# Designing a minibinder against single-stranded DNA-binding protein

The target is a single-stranded DNA-binding protein from Pseudomonadota, which coats exposed DNA during replication and repair. The site spans several beta strands, a neighbouring helix and part of the C-terminal tail.

Target sequence: MSRINNEFRLTGRMGSDVEVIRPDGRDPIGKVSIAVESGYRDRTSGEYVPQTTWLDLTFYNPRHTERLEQHAGRGCEITVMGVIGKDVFDSKTRTNPDGSVAKDSRVTLNVSSLMLGRKPKGQDGDNHDSRSDGGQAPAGGYDDMSDDIPF

Starting binder, a 69-residue design with two helices: SKLEELLAEMKQEFRQFWQAELRDYRRMKAANGGSPEGQAQLRQERQLMRRHYDLHQEQVREIRARIAQ

Co-folded model of the target and the binder:
């Protein structure tokens, strides 16, 4: 069993290119909204009910932001894993009954691992030819992780 | 090199994804493996896991080819 009990894993499509925030003297922070398919089958009618949940991701690893800028964009599928956090900050307008500044908060999805998916076909352009897929895969891939593959 | 660092990071991150997917599959099999509905869910999960594995291997091969240039 995992020792970590605060974890998310999501696959979705980017709604726009990554937004990069560059705080003074600090590493850039990446922001991406993704569309996650969350549809279900209606128990009564048997029909599929499509549903999309939009979620906001935060990337603190500058290598993730660079990969998103260079190799991904709107419509790209990405898979992410990370930790759910919460930002707490002062309310701009509200105060507590005792007169102190009230707090607001926002749930954050802080990415620790990023796997880029395939780009949409229209984004890759129209390639032909060289159908030789350059398919010499070298031996010795990631084999130590496949000892329990169910397929 | 930048490509070699990218490759190492991609492999480490995929290891984390794969371990999480295996954990969830084993739990699903233990909880649901005795019914036809559970077997259908397990098949769908294996297909998804296979897609993720194949895509990762394809991306690894692409980066390795670029490093060899």
């Amino acid at each position: 069993m995992s020792r970590i009990n605060n974890e998310f894993r999501l696959t979705g499509r980017m709604g726009s290119d990554v937004e990069v925030i560059r705080p003074d003297g600090r590493d850039p922070i990446g922001k991406v909204s993704i569309a996650v398919e969350s549809g279900y089958r209606d128990r009564t009618s048997g029909e599929y009910v499509p549903q999309t949940t939009w979620l906001d991701l935060t990337f603190y690893n500058p290598r993730h932001t660079e990969r998103l800028e260079q190799h991904a964009g709107r419509g790209c599928e990405i898979t992410v894993m990370g930790v759910i956090g919460k930002d707490v900050f002062d309310s701009k307008t509200r105060t507590n009954p005792d007169g102190s500044v009230a707090k607001d908060s926002r749930v954050t999805l802080n990415v620790s691992s990023l796997m880029l998916g395939r780009k949409p076909k229209g984004q890759d352009g129209d390639n032909h030819d060289s159908r030789s897929d350059g398919g010499q895969a070298p031996a010795g891939g990631y084999d130590d992780m496949s000892d329990d593959i169910p397929f | 090199s930048k490509l070699e660092e990218l490759l190492a990071e991609m492999k480490q991150e995929f290891r984390q994804f794969w371990q999480a997917e295996l954990r969830d599959y084993r739990r699903m099999k233990a909880a649901n493996g005795g019914s036809p509905e559970g077997q259908a869910q397990l098949r769908q999960e294996r297909q998804l896991m296979r897609r993720h594995y194949d895509l990762h291997q394809e991306q690894v091969r692409e980066i390795r080819a670029r490093i060899a240039q």

The target's helix presents Arg63, His64 and Arg67. Its strands carry Arg9, Thr79, Met81 and the stretch from Ser113 to Arg118, and its tail includes Asp148 and Phe151.

All structures and binding outcomes here come from computation rather than measurement. Each design is compared with the parent, the best design up to that point.

## The target's helix and the adjoining strands

Q: What does E9D, in the binder's first helix, do?

A: The design scores above the parent and replaces it. Glu9 hydrogen-bonds to the target's Asn61 and rests against Arg63, whereas Asp9 forms a salt bridge with that arginine. The shorter side chain probably places its negative charge better.

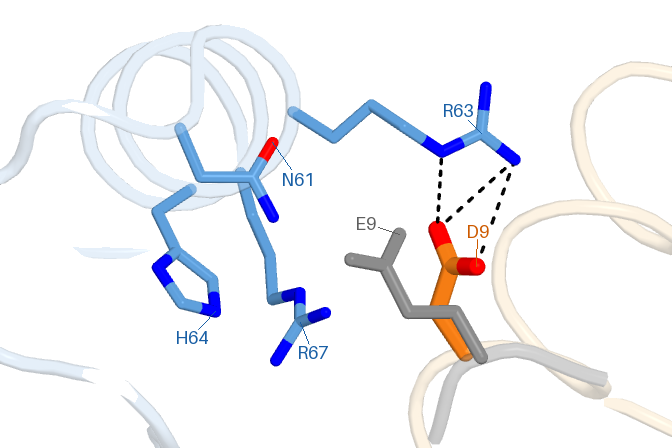
E9D near the target's Asn61, Arg63, His64 and Arg67, with the old side chain gray, the new one orange and target residues blue. Throughout, dashed lines are the polar contacts of just the one model drawn; only those that persist from model to model count as bonds in the text.

Q: How do K11E and F17L in helix 1 fare together with E62D in helix 2?

A: They score far above the parent, and all three are carried forward. The binder shifts, and Leu17 lies against the target's Met81, where Phe17 met Arg9 and Thr79. Glu11 gives up Lys11's contacts with the target's Tyr142, while position 62 makes no lasting contact either way. A smaller hydrophobic residue at 17 may let the helix sit better, but no single mutation can be credited.

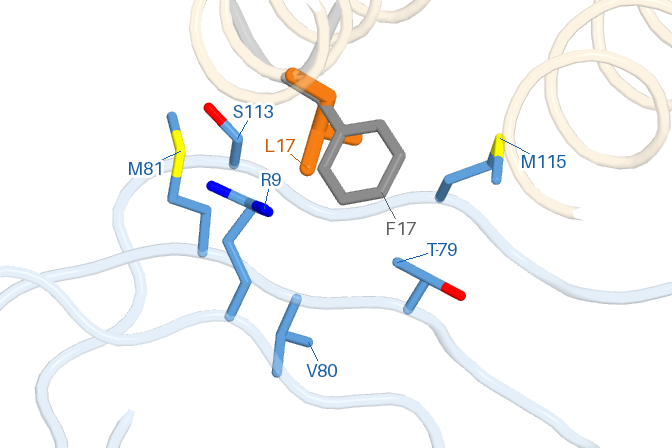
F17L with the target's Arg9, Thr79, Val80, Met81, Ser113 and Met115, the old binder overlaid on the new pose.

Q: What about A20L with L22V, further along helix 1?

A: This pair lands far below the parent. Leu20 touches the target's Arg9 and Met81, just as Ala20 does, and Val22 gains a contact with Phe151. However, the binder moves and its Arg50 loses Phe151. Extra bulk at 20 could be displacing the helix, though either mutation may be responsible.

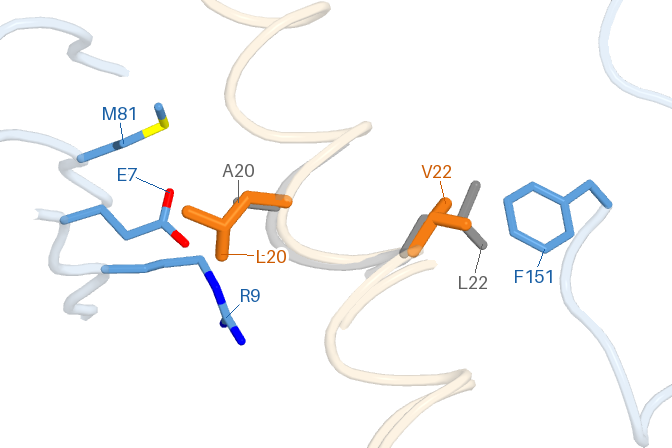
A20L and L22V with the target's Glu7, Arg9, Met81 and Phe151, the old binder overlaid on the new pose.

Q: How does M10N, also in helix 1, turn out?

A: It scores far below the parent. Met10 only grazes the target's Arg67, yet with Asn10 the complex cannot be modelled with confidence. So light a contact does not explain the drop. Methionine may support the binder's own structure, since it favors helices more than asparagine does.

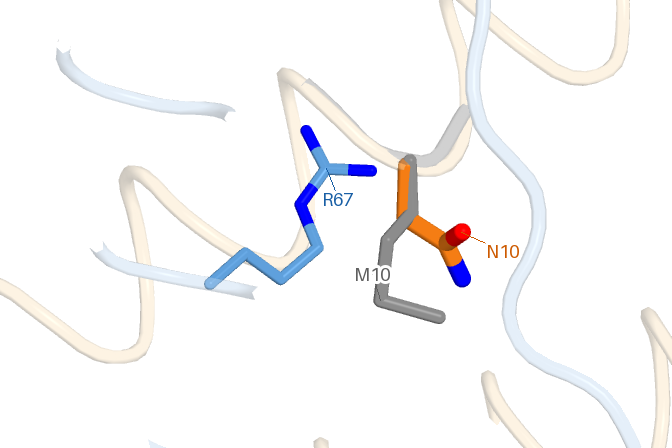
M10N beside the target's Arg67, with the variant overlaid on the parent's pose.

## Helix 1 across the sheet

Q: What comes of F14M and E21G in helix 1, plus Q57D in helix 2?

A: The result is far below the parent. The binder repositions, with Met14 meeting the target's Phe151 in place of Phe14's contact with Met115. Gly21 keeps little of Glu21's packing against the target's Arg9, and neither residue at 57 holds a target contact. Glycine may also loosen the helix, but the three effects cannot be separated.

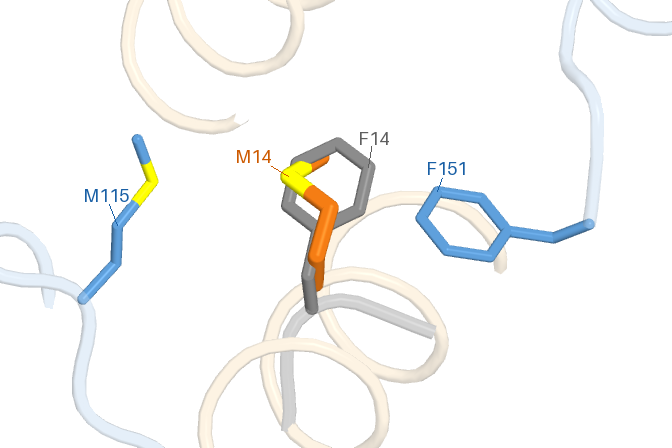
F14M with the target's Met115 and Phe151, the old binder overlaid on the new pose.

Q: And F14H, paired with D62G in helix 2?

A: The design scores about level with the parent, which stays. His14 only brushes the target's Met115, and position 62 remains away from the interface. Close packing by Phe14 therefore seems dispensable here, perhaps because histidine still supplies a flat ring.

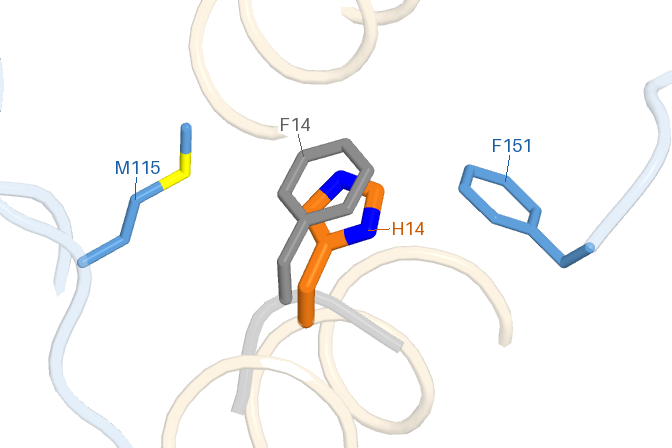
F14H beside the target's Met115 and Phe151.

Q: What happens with F14L and L17A, one helical turn apart?

A: Together they fall far below the parent, and no reliable binding arrangement emerges. In the parent, Phe14 covers the target's Met115 and Leu17 covers Met81. Shrinking both probably leaves too little hydrophobic surface against the sheet.

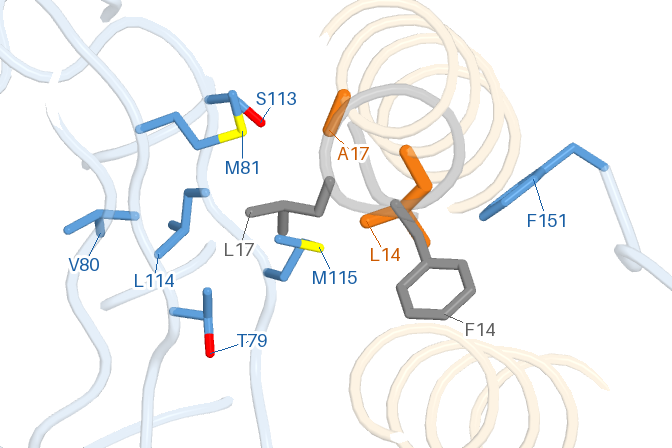
F14L and L17A with the target's Thr79, Val80, Met81, Ser113, Leu114, Met115 and Phe151.

Q: Where does D24N, in helix 1, leave the design?

A: It scores much the same as the parent and is not kept. Asp24 forms a salt bridge with the target's Arg9 but also sits near the negatively charged Glu7. Neutral Asn24 barely reaches Arg9, and the binder shifts. Losing an attraction and a repulsion together may roughly cancel.

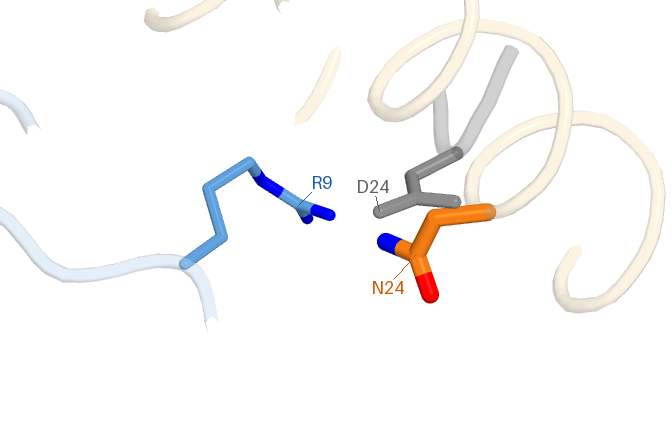
D24N beside the target's Arg9.

Q: How does helix 1 take E13D with L17I?

A: This design scores above the parent and becomes the new one. Asp13 preserves Glu13's salt bridge with the target's Arg67 and its hydrogen bonds to His64 and the Leu114 backbone, and adds packing against Leu114. Ile17 reaches the target's Thr79 and Ser113 as well as Met81. Both residues plausibly fit more snugly, though their shares of the gain are unknown.

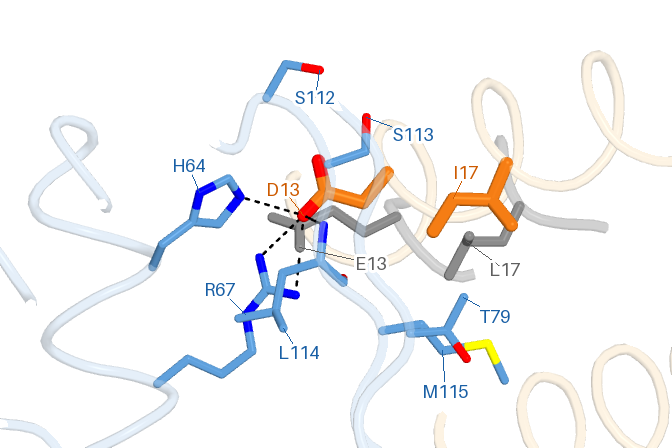
E13D and L17I with the target's His64, Arg67, Thr79 and Ser112 through Met115.

## The flanks of the site and its centre

Q: What is the effect of Q59M in helix 2?

A: It scores below the parent. Gln59 hydrogen-bonds to the backbone of the target's Leu116, while Met59 merely leans on that residue. The salt bridge from binder Glu58 to target Arg118 also disappears. The glutamine amide likely helps hold helix 2 against this strand.

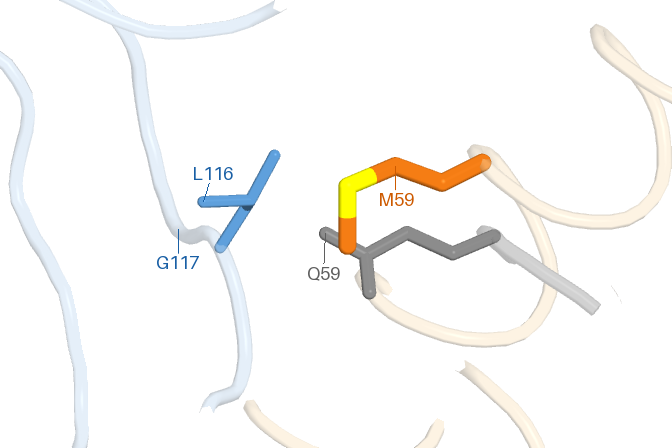
Q59M beside the target's Leu116 and Gly117.

Q: How do I17L and A20S in helix 1 compare with the parent?

A: They come in below it. Ser20 keeps Ala20's contact with the target's Met81 and adds hydrogen bonds to Glu7 and Arg9. Leu17, however, meets Arg9 instead of the Thr79, Met81 and Ser113 patch that Ile17 covers. The new polar contacts may not repay the lost packing.

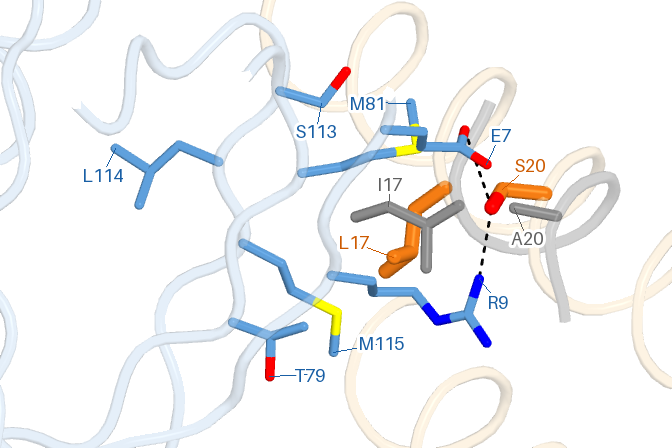
I17L and A20S with the target's Glu7, Arg9, Thr79, Met81, Ser113, Leu114 and Met115.

Q: What does D9Y do in helix 1?

A: The design scores below the parent. Tyr9 still lies against the target's Arg63 but cannot form Asp9's salt bridge, and binder Asp13 loses its packing on target Leu114. As with E9D, this suggests that a well-placed charge matters more here than contact alone.

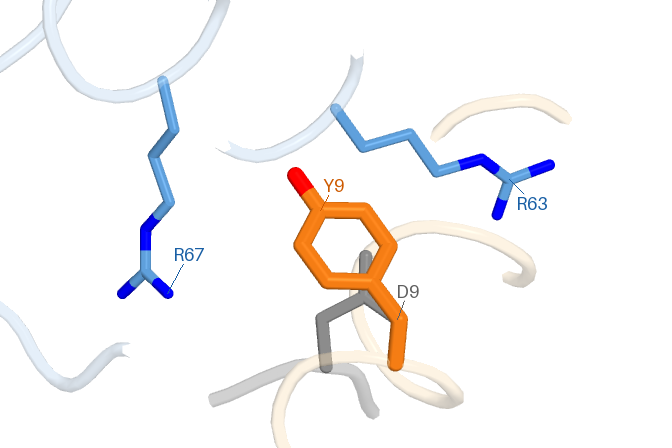
D9Y beside the target's Arg63 and Arg67.

Q: What about E5D and I17V in helix 1, with E58T in helix 2?

A: The trio ends up below the parent. Asp5 loses Glu5's salt bridge to the target's Arg63, and Thr58 loses Glu58's to Arg118. Val17 retains only Met81 of Ile17's partners. Each side chain is shorter, and any of these losses could contribute.

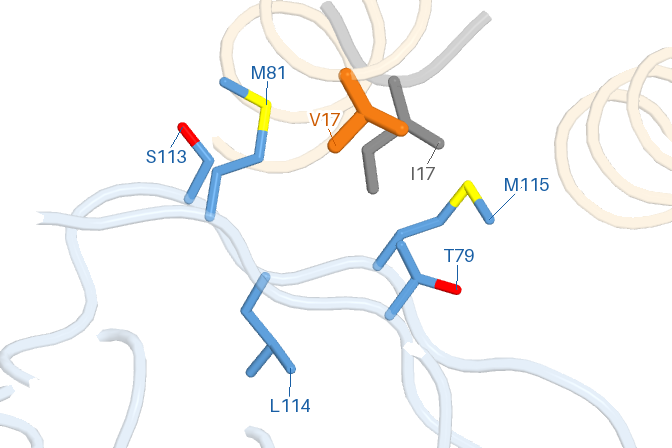
I17V with the target's Thr79, Met81, Ser113, Leu114 and Met115.

Q: How does R27A, late in helix 1, fare?

A: It scores on a par with the parent, which is retained. Neither Arg27 nor Ala27 has a lasting target contact, which fits the lack of change.

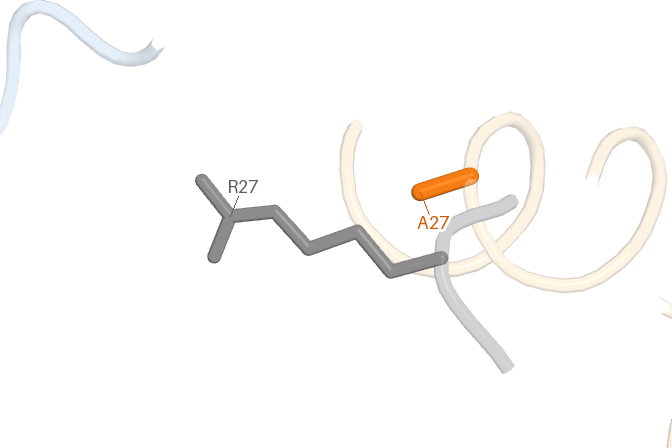
R27A, with no target residue near enough to draw.

Q: What if D9Y is combined with H56L and E58S in helix 2?

A: The design scores far below the parent and has no dependable modelled placement. The mutations remove the acids that pair with the target's Arg63 and Arg118, along with His56, which just touches Met115. D9Y alone costs less, so the helix 2 mutations appear to add to the penalty.

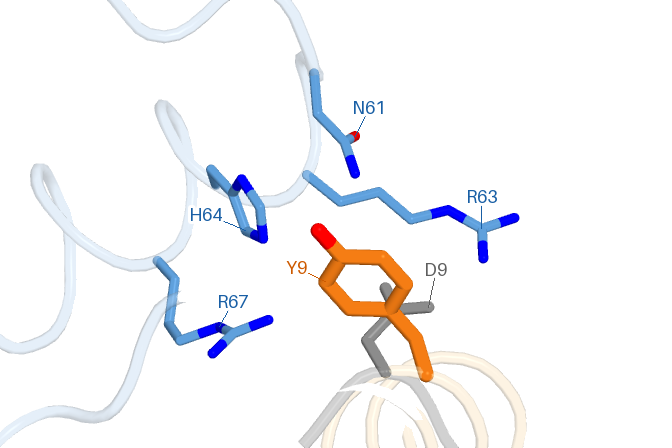
D9Y with the target's Asn61, Arg63, His64 and Arg67, the variant overlaid on the parent's pose.

Q: How do F14K and A20G in helix 1 turn out?

A: They score below the parent. Lys14 still rests on the target's Met115, while Gly20 trades Ala20's packing on Met81 for a backbone hydrogen bond to Arg9. In helix 2, binder Leu55 loses Met115 and Glu58 loses Arg118. A charge on a hydrophobic patch or a more flexible helix could each be the cause.

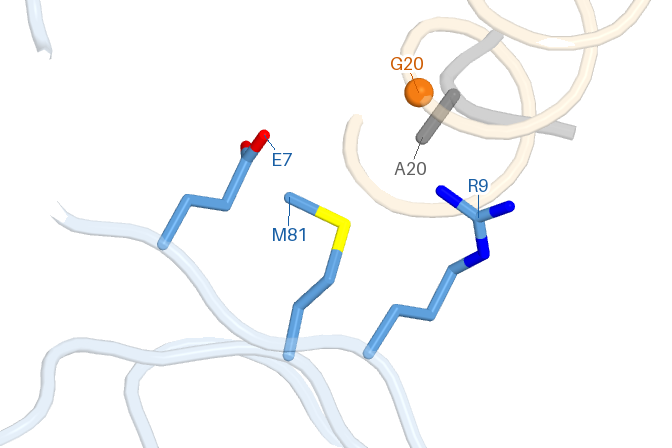
A20G with the target's Glu7, Arg9 and Met81.

Q: What comes of M10D in helix 1?

A: It scores far below the parent. Asp10 forms a salt bridge with the target's Arg67, which Met10 hardly touches. Binder Arg51 also pairs with target Glu77, although the bridge from Glu58 to Arg118 is lost. Since asparagine also does poorly here, the likelier problem is losing methionine's hydrophobic, helix-favoring side chain.

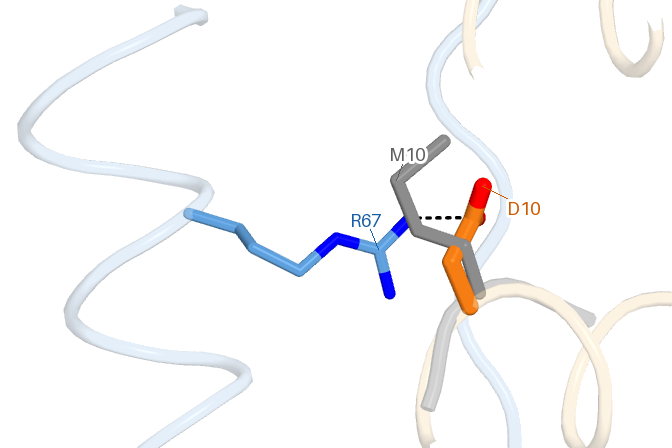
M10D beside the target's Arg67.

## The whole interface

The best design comes from the E13D and L17I step. Relative to the start it carries E9D, K11E, E13D, F17I and E62D. It scores far above the starting binder, and its interface is predicted with confidence.

Final sequence: SKLEELLADMEQDFRQIWQAELRDYRRMKAANGGSPEGQAQLRQERQLMRRHYDLHQEQVRDIRARIAQ

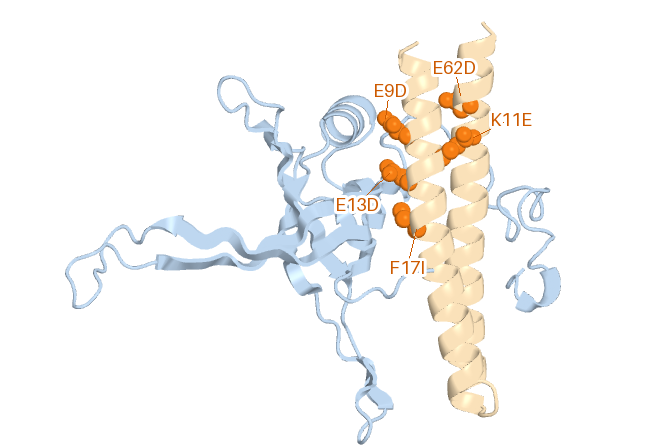
The final complex, with the target pale blue, the binder pale orange and side chains that differ from the start as orange spheres.

The predictions favor acidic binder residues facing the target's helix: Asp9 at Arg63, supported by Glu5, and Asp13 at His64, Arg67 and the Leu114 backbone. Against the sheet, they favor a medium-sized hydrophobic residue at 17, with isoleucine covering the target's Thr79, Met81 and Ser113. Small Ala20 sits alongside, and position 14 takes a ring near the target's Met115, though these preferences come from combined mutations.

In helix 2, the models favor Gln59 for its hydrogen bond to the target's Leu116 backbone, and probably Glu58 opposite Arg118. Binder positions 24, 27 and 62 tolerate the mutations tried.

The predictions argue against short polar replacements for binder Met10, losing the charge at 9 and shrinking 14 and 17 together. They also caution against counting on a new salt bridge or hydrogen bond when it comes at the expense of a hydrophobic side chain or its packing.